The target is superoxide dismutase from Aeromonadales.

Target sequence: MSFAITPLKFEKTAVPFLSENTFNFHHGKHFQTYIDTANKLVAGTDYEGKTLEEIITTASGPLFNNAAQAWNHAFYFNCIGTAKKEVPAKLLELINANFDSFESFAEKFIASATTNFGSGWTWLVQTGPNFLKIVNTSNAGNPMVDGFTPLLTVDVWEHAYYLDYQNRRADYLKDFVEYIDWEFVASNLK

Starting nanobody, numbered sequentially like the target: QVQLQESGGGLVQPGGSLRLSCAASGSSTKFDELGWYRQAPGKQRELVAAIKDGGRTGYADSVKGRFTISRDNAKNTVYLQMNSLKPEDTAVYYCTASLFFFAYEYWGQGTQVTVSS

The predicted pose of the binder on its target:
Amino acid sequence: MSFAITPLKFEKTAVPFLSENTFNFHHGKHFQTYIDTANKLVAGTDYEGKTLEEIITTASGPLFNNAAQAWNHAFYFNCIGTAKKEVPAKLLELINANFDSFESFAEKFIASATTNFGSGWTWLVQTGPNFLKIVNTSNAGNPMVDGFTPLLTVDVWEHAYYLDYQNRRADYLKDFVEYIDWEFVASNLK
Amino acid sequence: QVQLQESGGGLVQPGGSLRLSCAASGSSTKFDELGWYRQAPGKQRELVAAIKDGGRTGYADSVKGRFTISRDNAKNTVYLQMNSLKPEDTAVYYCTASLFFFAYEYWGQGTQVTVSS
């Protein structure tokens, strides 16, 4: 069977910094469209039966774009929490070791995402047992193509924030960081 | 802009040693991290070793105790000393340099290391 939209793990009204209307379009229309298009593009090809991850690491062109955007959106929605949470101790230790402090990490992450030109994504990735990095990708880009393990992402396509923040990308990012589901992020550690 | 030039690869017998070098040119900016990745045929690229600006190092489990990463900030150069080489170390080795503020990573062209009798 084909790819399916991942349901939100929260009610559309439960996220303090993003409106129900943003989720109606971002999850209900944008994410759904990427899923539908990926399904159309794999049908009748050697990619039938492949996972999104397999497609991301092997495909190019429209199939890559739609499969990667489907994966990126599912991952992004799982990064969003409904309440401020503490960073689990193991992950905080790694953040401190790689960025000196959580505050320094957050500042660098927000700065990277703010200056990520155009549409794209900003990621916290694990590159080795004790090594983390912040990376930017453009458009549908995904860090698994370089062998990195995604831990956290934020969507900086305007469709992610424009209904609530308009041109104020930095404000969106500051609020996003306050509501990261750190348990999900930590669960991605290898 | 920034260019990474690897050297020191080649063919070596099992148990032998090689030293890889990578010089970074085209930038006065201090890199947050320098590193080595490798990619064997049919496999994904993987981290081998990395060294932070402050000197903290990290290694893949498969090379720990055999490989040593170091950097010479004056020459803007990173080294990988590879001892007790095994056939499974055969790969293209890529040098990397990272700037966290720009969330950007530079990659070299790669150098082949082949470990075989």
């Amino acid at each position: 069977m084909s790819f399916a939209i991942t349901p939100l793990k929260f009610e559309k009204t439960a996220v303090p910094f993003l409106s129900e209307n943003t989720f109606n379009f971002h999850h209900g229309k944008h994410f759904q469209t990427y899923i539908d298009t990926a399904n159309k593009l794999v049908a009748g090809t050697d990619y039938e039966g492949k996972t999104l991850e397999e497609i991301i690491t092997t495909a190019s062109g429209p199939l890559f774009n739609n499969a990667a955007q489907a994966w990126n959106h599912a991952f992004y929605f799982n990064c969003i929490g409904t309440a401020k949470k503490e960073v689990p101790a193991k992950l905080l230790e790694l953040i401190n070791a790689n960025f000196d402090s959580f505050e320094s990490f957050a500042e660098k992450f927000i700065a990277s995402a703010t200056t990520n030109f155009g549409s794209g994504w900003t990621w916290l990735v694990q590159t080795g047992p004790n090594f983390l990095k912040i990376v930017n990708t453009s458009n549908a880009g995904n860090p698994m193509v370089d062998g990195f393990t995604p831990l956290l992402t934020v969507d900086v396509w305007e469709h992610a924030y424009y209904l609530d923040y308009q041109n104020r990308r930095a404000d969106y990012l500051k609020d996003f960081v306050e509501y990261i589901d750190w348990e999900f992020v930590a669960s991605n550690l290898k | 802009q920034v260019q990474l030039q690897e050297s020191g690869g080649g063919l070596v017998q099992p148990g032998g040693s090689l030293r890889l070098s990578c010089a970074a040119s085209g930038s006065s900016t201090k890199f947050d991290e320098l590193g080595w990745y490798r990619q064997a045929p049919g496999k994904q690229r993987e981290l081998v070793a990395a060294i932070k600006d402050g000197g903290r190092t990290g290694y893949a489990d498969s090379v720990k105790g055999r490989f040593t990463i170091s950097r010479d900030n004056a020459k803007n150069t990173v080294y990988l000393q590879m001892n007790s080489l095994k056939p499974e170390d055969t790969a293209v080795y890529y040098c990397t340099a990272s700037l966290f503020f720009f969330a950007y990573e530079y990659w070299g062209q790669g150098t082949q290391v082949t470990v075989s009798s």

All structures and binding effects here come from computation, not experiment.

What does G58D/S98D do to the starting nanobody?

Result: It is predicted to bind far more tightly and becomes the running best. In CDR2, Gly58 only grazes target Phe131, whereas Asp58 packs against the target's Gly128–Phe131 turn, hydrogen bonding to Asn130 and the backbone of Asn130 and Phe131. In CDR3, Asp98 replaces serine's hydrogen bond to target Lys133 with a salt bridge, though binder Glu105 stops packing there. Both carboxylates find plausible partners, so either could explain the gain.

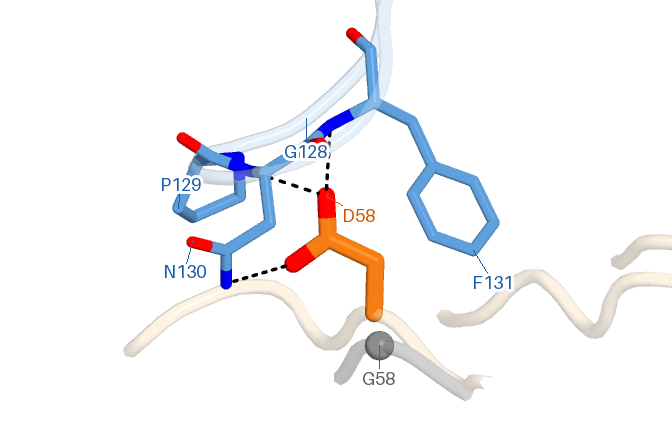
G58D beside target Gly128–Phe131, with the old side chain gray, the new one orange and target residues blue. Each close-up shows one of several predicted models, with close polar atoms joined by dashes; the text follows the consensus of the predictions, so the two can differ.

How does K52R/D58I in CDR2 compare with the running best?

Result: Predicted affinity decreases sharply, and no reliable pose emerges. Binder Lys52 had rested on target Phe131, and arginine is bulkier. Isoleucine cannot make Asp58's side-chain hydrogen bonds to the turn, a likely cost.

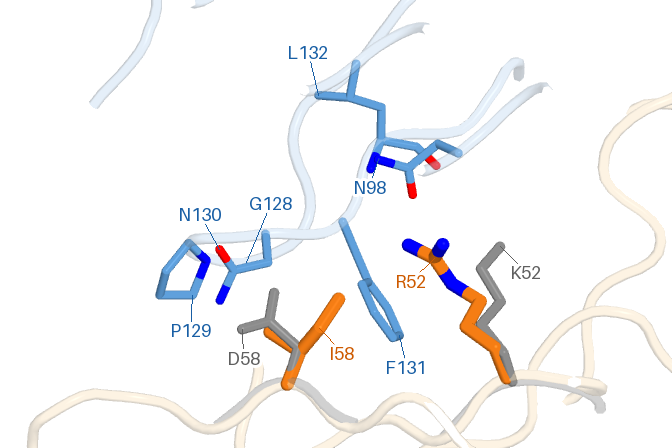
K52R/D58I with target Asn98 and Gly128–Leu132.

What happens with T57S/D58N, also in CDR2?

Result: This pair is expected to hurt greatly, leaving the binding mode uncertain. Binder Thr57 has only marginal contact with target Phe131. Asparagine keeps Asp58's shape but trades an accepting oxygen for a donor group and loses the charge, which may suit the turn poorly.

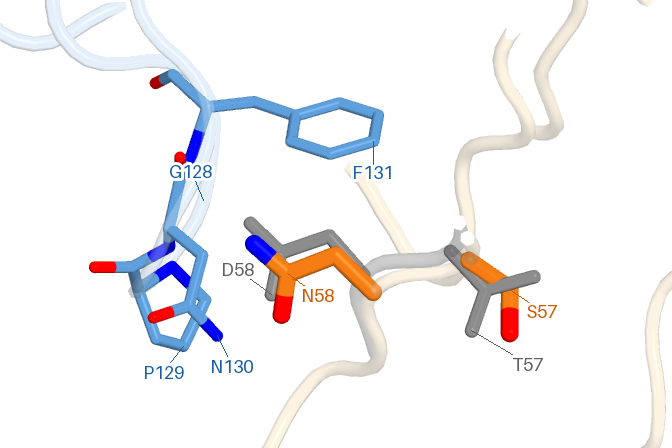
T57S/D58N with target Gly128–Phe131.

What is the effect of D98I/A103G in CDR3?

Result: The variant is predicted to bind much worse, with no dependable placement. Isoleucine cannot reproduce Asp98's salt bridge to target Lys133. Binder Ala103 had packed along target Ile134–Asn136, with a backbone hydrogen bond to Asn136, and glycine may loosen that stretch.

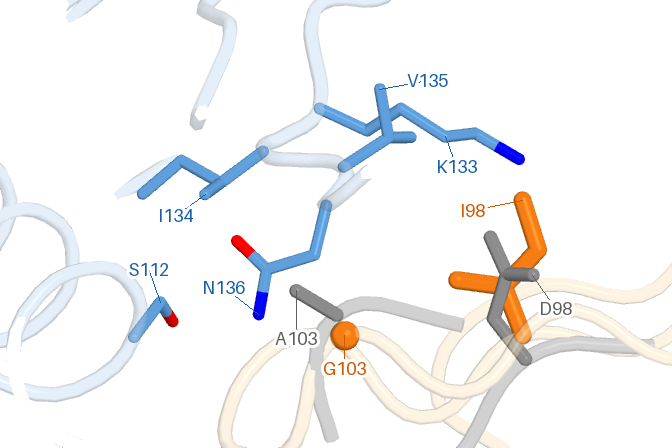
D98I/A103G with target Ser112 and Lys133–Asn136.

How does the CDR3 pair Y104P/E105F fare?

Result: It is predicted to improve binding and becomes the running best. Neither Tyr104 nor Pro104 contacts the target steadily. Phe105 gives up glutamate's salt bridge to target Lys133 but packs on that lysine and keeps contact with target Phe148.

The loop also shifts: binder Phe101 gains target Lys108, binder Phe102 gains target Ala111 and Ser112, and binder Ala103 loses target Ile134, Val135 and its backbone bond to Asn136. Aromatic packing, stiffening by proline or both may be responsible.

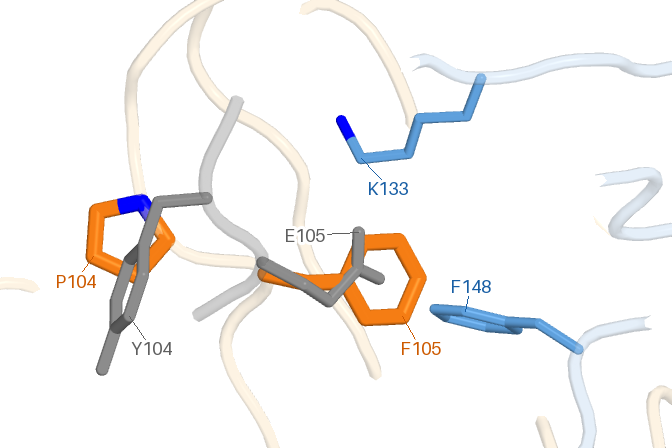
Y104P/E105F with target Lys133 and Phe148.

What follows from T57N/F101G?

Result: Predicted affinity decreases. At binder position 57, asparagine skims target Phe131 just as threonine does. Phe101 had packed against target Lys108, Ser112 and Ile134, while Gly101 merely brushes Lys133, and binder Phe102 loses target Ala111. Removing the ring seems the likelier cause.

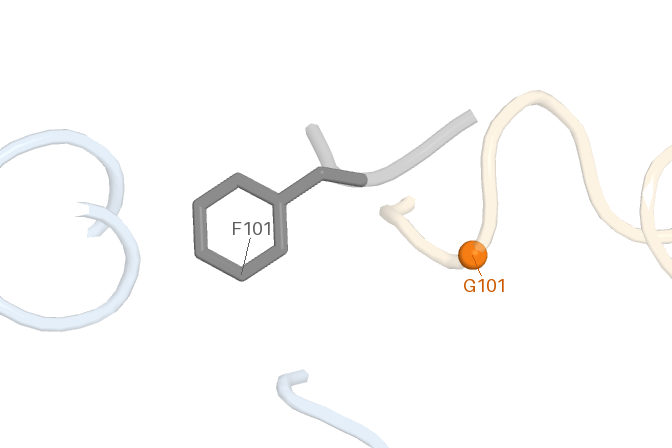
F101G, with no target residue close enough to be drawn.

How does K52W/F105M affect binding?

Result: It is expected to hurt badly, and the complex cannot be modelled with confidence. Tryptophan may crowd the spot where binder Lys52 meets target Phe131. Methionine stays hydrophobic but lacks the flat ring that Phe105 lays against target Lys133 and Phe148.

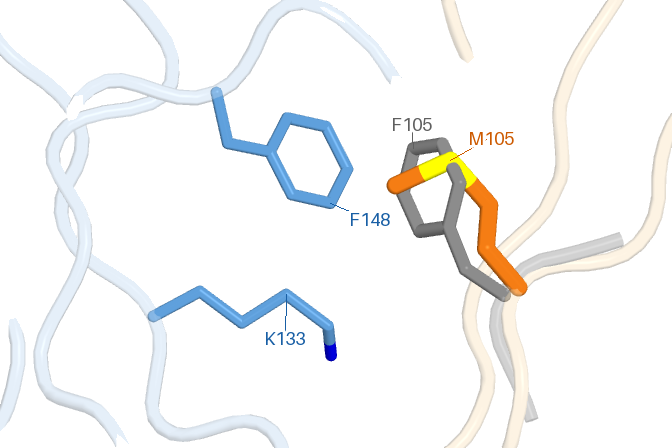
F105M with target Lys133 and Phe148.

What does A50L/R56K in CDR2 do?

Result: The nanobody is predicted to bind far more weakly. Leu50 keeps alanine's contact with target Phe131 and adds Thr127. Lys56 also stays on Phe131 but loses arginine's hydrogen bonds to target Asn98 and the Ala97 backbone.

Binder Tyr37 and Phe101 gain hydrogen bonds to target Thr127 and Lys133, respectively, while binder Glu33 and Phe102 lose their packing on target Phe131 and Ala111. The new contacts apparently cannot offset the lost arginine bonds or possible crowding by leucine.

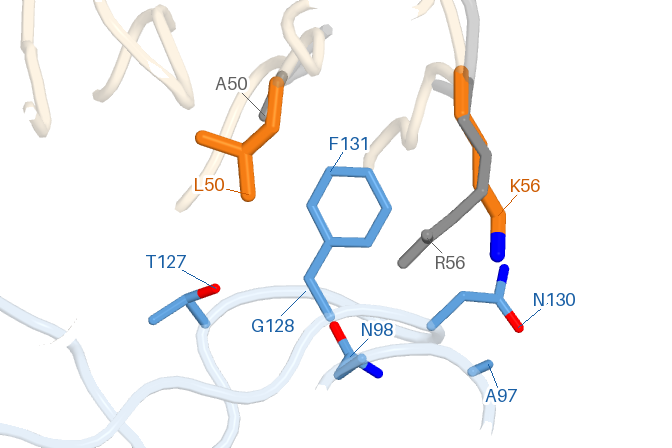
A50L/R56K with target Ala97, Asn98, Thr127, Gly128, Asn130 and Phe131.

Where does E33Y/D98Q leave the design?

Result: Predicted affinity decreases steeply, without a trustworthy pose. Glu33 in CDR1 had packed on target Phe131, and binder Asp98 had paired with target Lys133. Both replacements are larger and neutral, so they probably complement this positively charged site less well.

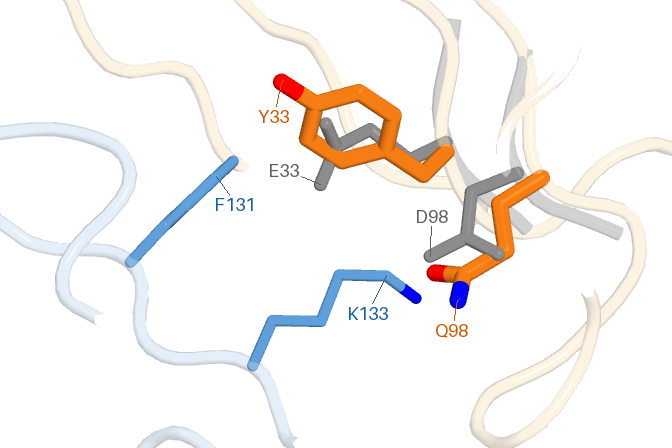
E33Y/D98Q with target Phe131 and Lys133.

What is the outcome of K52R/D58N?

Result: This combination is predicted to impair binding severely, and its placement is unresolved. It alters both the binder's lysine on target Phe131 and its aspartate on the turn. Asp58's hydrogen bonds may need a carboxylate, though arginine could also contribute to the loss.

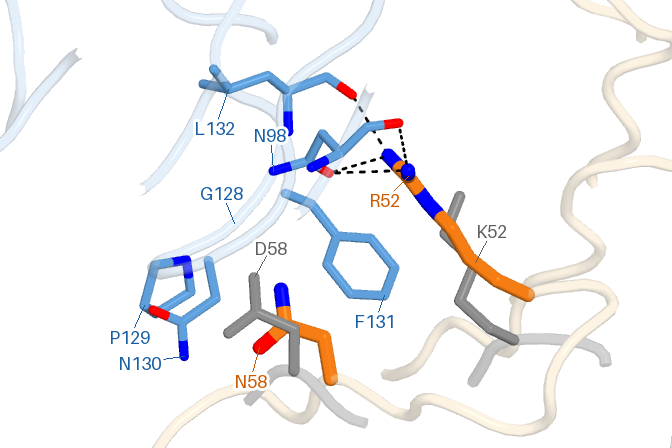
K52R/D58N with target Asn98 and Gly128–Leu132.

What about A50K/R56L?

Result: The design is predicted to bind much worse and has no convincing pose. Lysine puts a long, charged chain where binder Ala50 sits against target Phe131. Leucine cannot supply Arg56's hydrogen bonds to target Ala97 and Asn98.

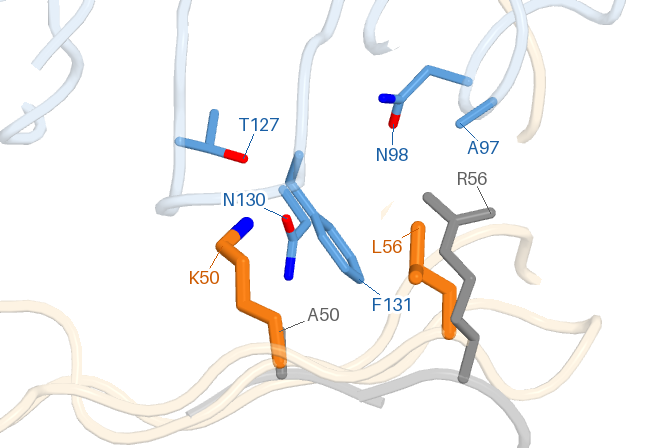
A50K/R56L with target Ala97, Asn98, Thr127, Asn130 and Phe131.

How does F100G/F102G in CDR3 compare?

Result: It is expected to help and becomes the running best. Binder position 100 has no lasting target contact before or after, and Gly102 gives up phenylalanine's packing on target Ala111 and Ser112. The contacts do not explain the gain; perhaps the glycines let the loop settle more comfortably around Phe101.

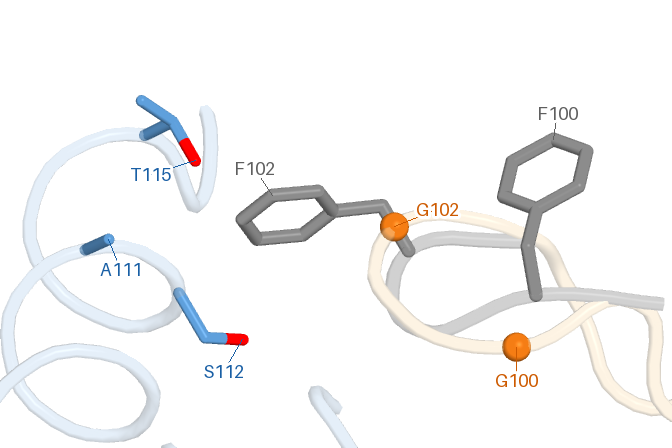
F100G/F102G with target Ala111, Ser112 and Thr115.

What does I51V/D58N change?

Result: Predicted affinity decreases greatly. Val51 loses isoleucine's faint touch on target Phe131. Asn58 retains only packing on Phe131, with none of aspartate's hydrogen bonds. Binder Arg56 also stops packing on Phe131, and framework Gln44 leaves target Thr57. The lost grip on the turn is the most plausible cause.

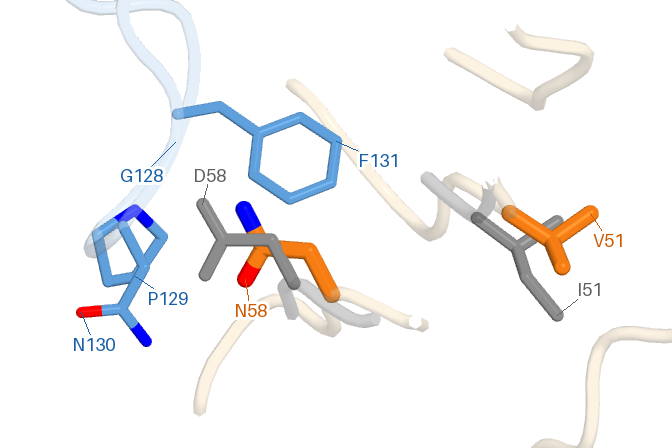
I51V/D58N with target Gly128–Phe131.

How does G54N/A103D fare?

Result: Predicted binding is essentially unchanged, and the running best stays. Neither binder position, 54 in CDR2 or 103 in CDR3, holds a steady target contact before or after, which may explain the tolerance. Binder Asp98 adds packing on target Lys133 without evident benefit.

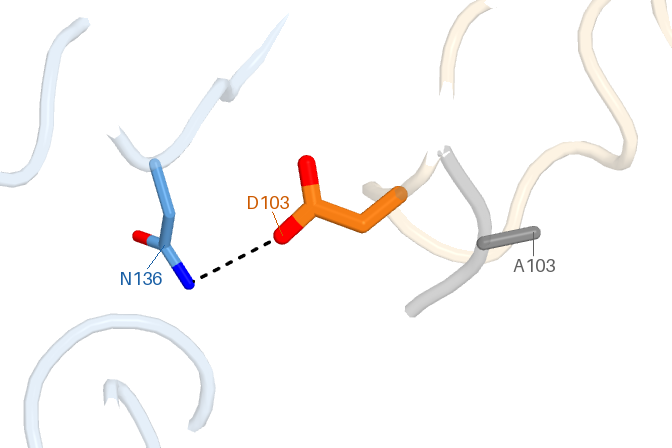
A103D with target Asn136.

What does K52R/D58N do now that the running best carries F100G/F102G?

Result: It is predicted to bind more weakly, a smaller setback than before. Arg52 keeps lysine's packing on target Phe131 and its positive charge near target Lys133, and adds hydrogen bonds to target Asn98 and the Leu132 backbone. Asn58 loses target Pro129 and two of aspartate's hydrogen bonds, keeping the one to the Asn130 backbone. The weakened hold on the turn seems to outweigh arginine's additions.

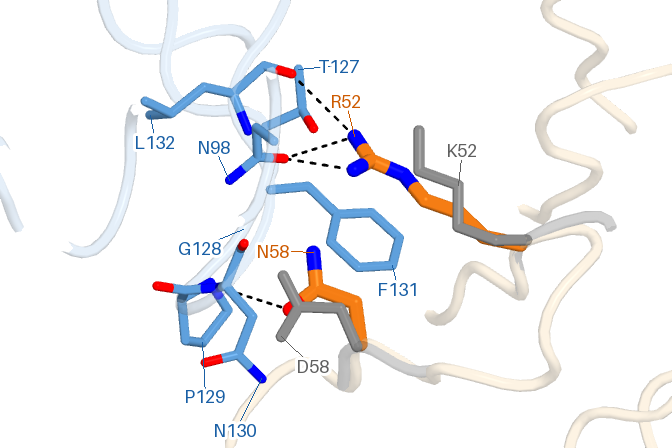
K52R/D58N with target Asn98 and Thr127–Leu132.

The best design overall carries G58D/S98D/F100G/F102G/Y104P/E105F. It is predicted to bind far more tightly than the start, with a confidently modelled interface.

Final sequence: QVQLQESGGGLVQPGGSLRLSCAASGSSTKFDELGWYRQAPGKQRELVAAIKDGGRTDYADSVKGRFTISRDNAKNTVYLQMNSLKPEDTAVYYCTADLGFGAPFYWGQGTQVTVSS

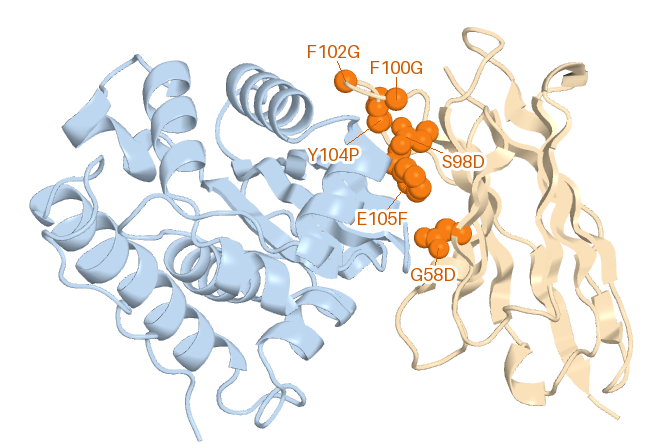
The final complex, with the target pale blue, the binder pale orange and side chains that differ from the start as orange spheres.

The predictions favor a binder that surrounds target Phe131 and the turn before it. That means aspartate at binder position 58 for hydrogen bonds to the turn, a small Ala50 and slender Lys52 against the ring, and Arg56 reaching target Ala97 and Asn98. Target Lys133 is best met by the carboxylates of binder Glu33 and Asp98. Aromatic side chains suit binder position 101, against target Lys108, Ala111 and Ser112, and position 105, against target Lys133 and Phe148. Framework Tyr37 adds packing on target Phe148, as Arg45 and Trp107 do on target Asp146.

The predictions also favor glycines flanking binder Phe101 and proline at 104, and they tolerate polar residues at 54 and 103. They argue against replacing Asp58, even with asparagine, neutralizing Asp98, replacing Arg56, enlarging 50 or 52, and removing the rings at 101 or 105. Because every step pairs two mutations, each single-position preference remains an inference.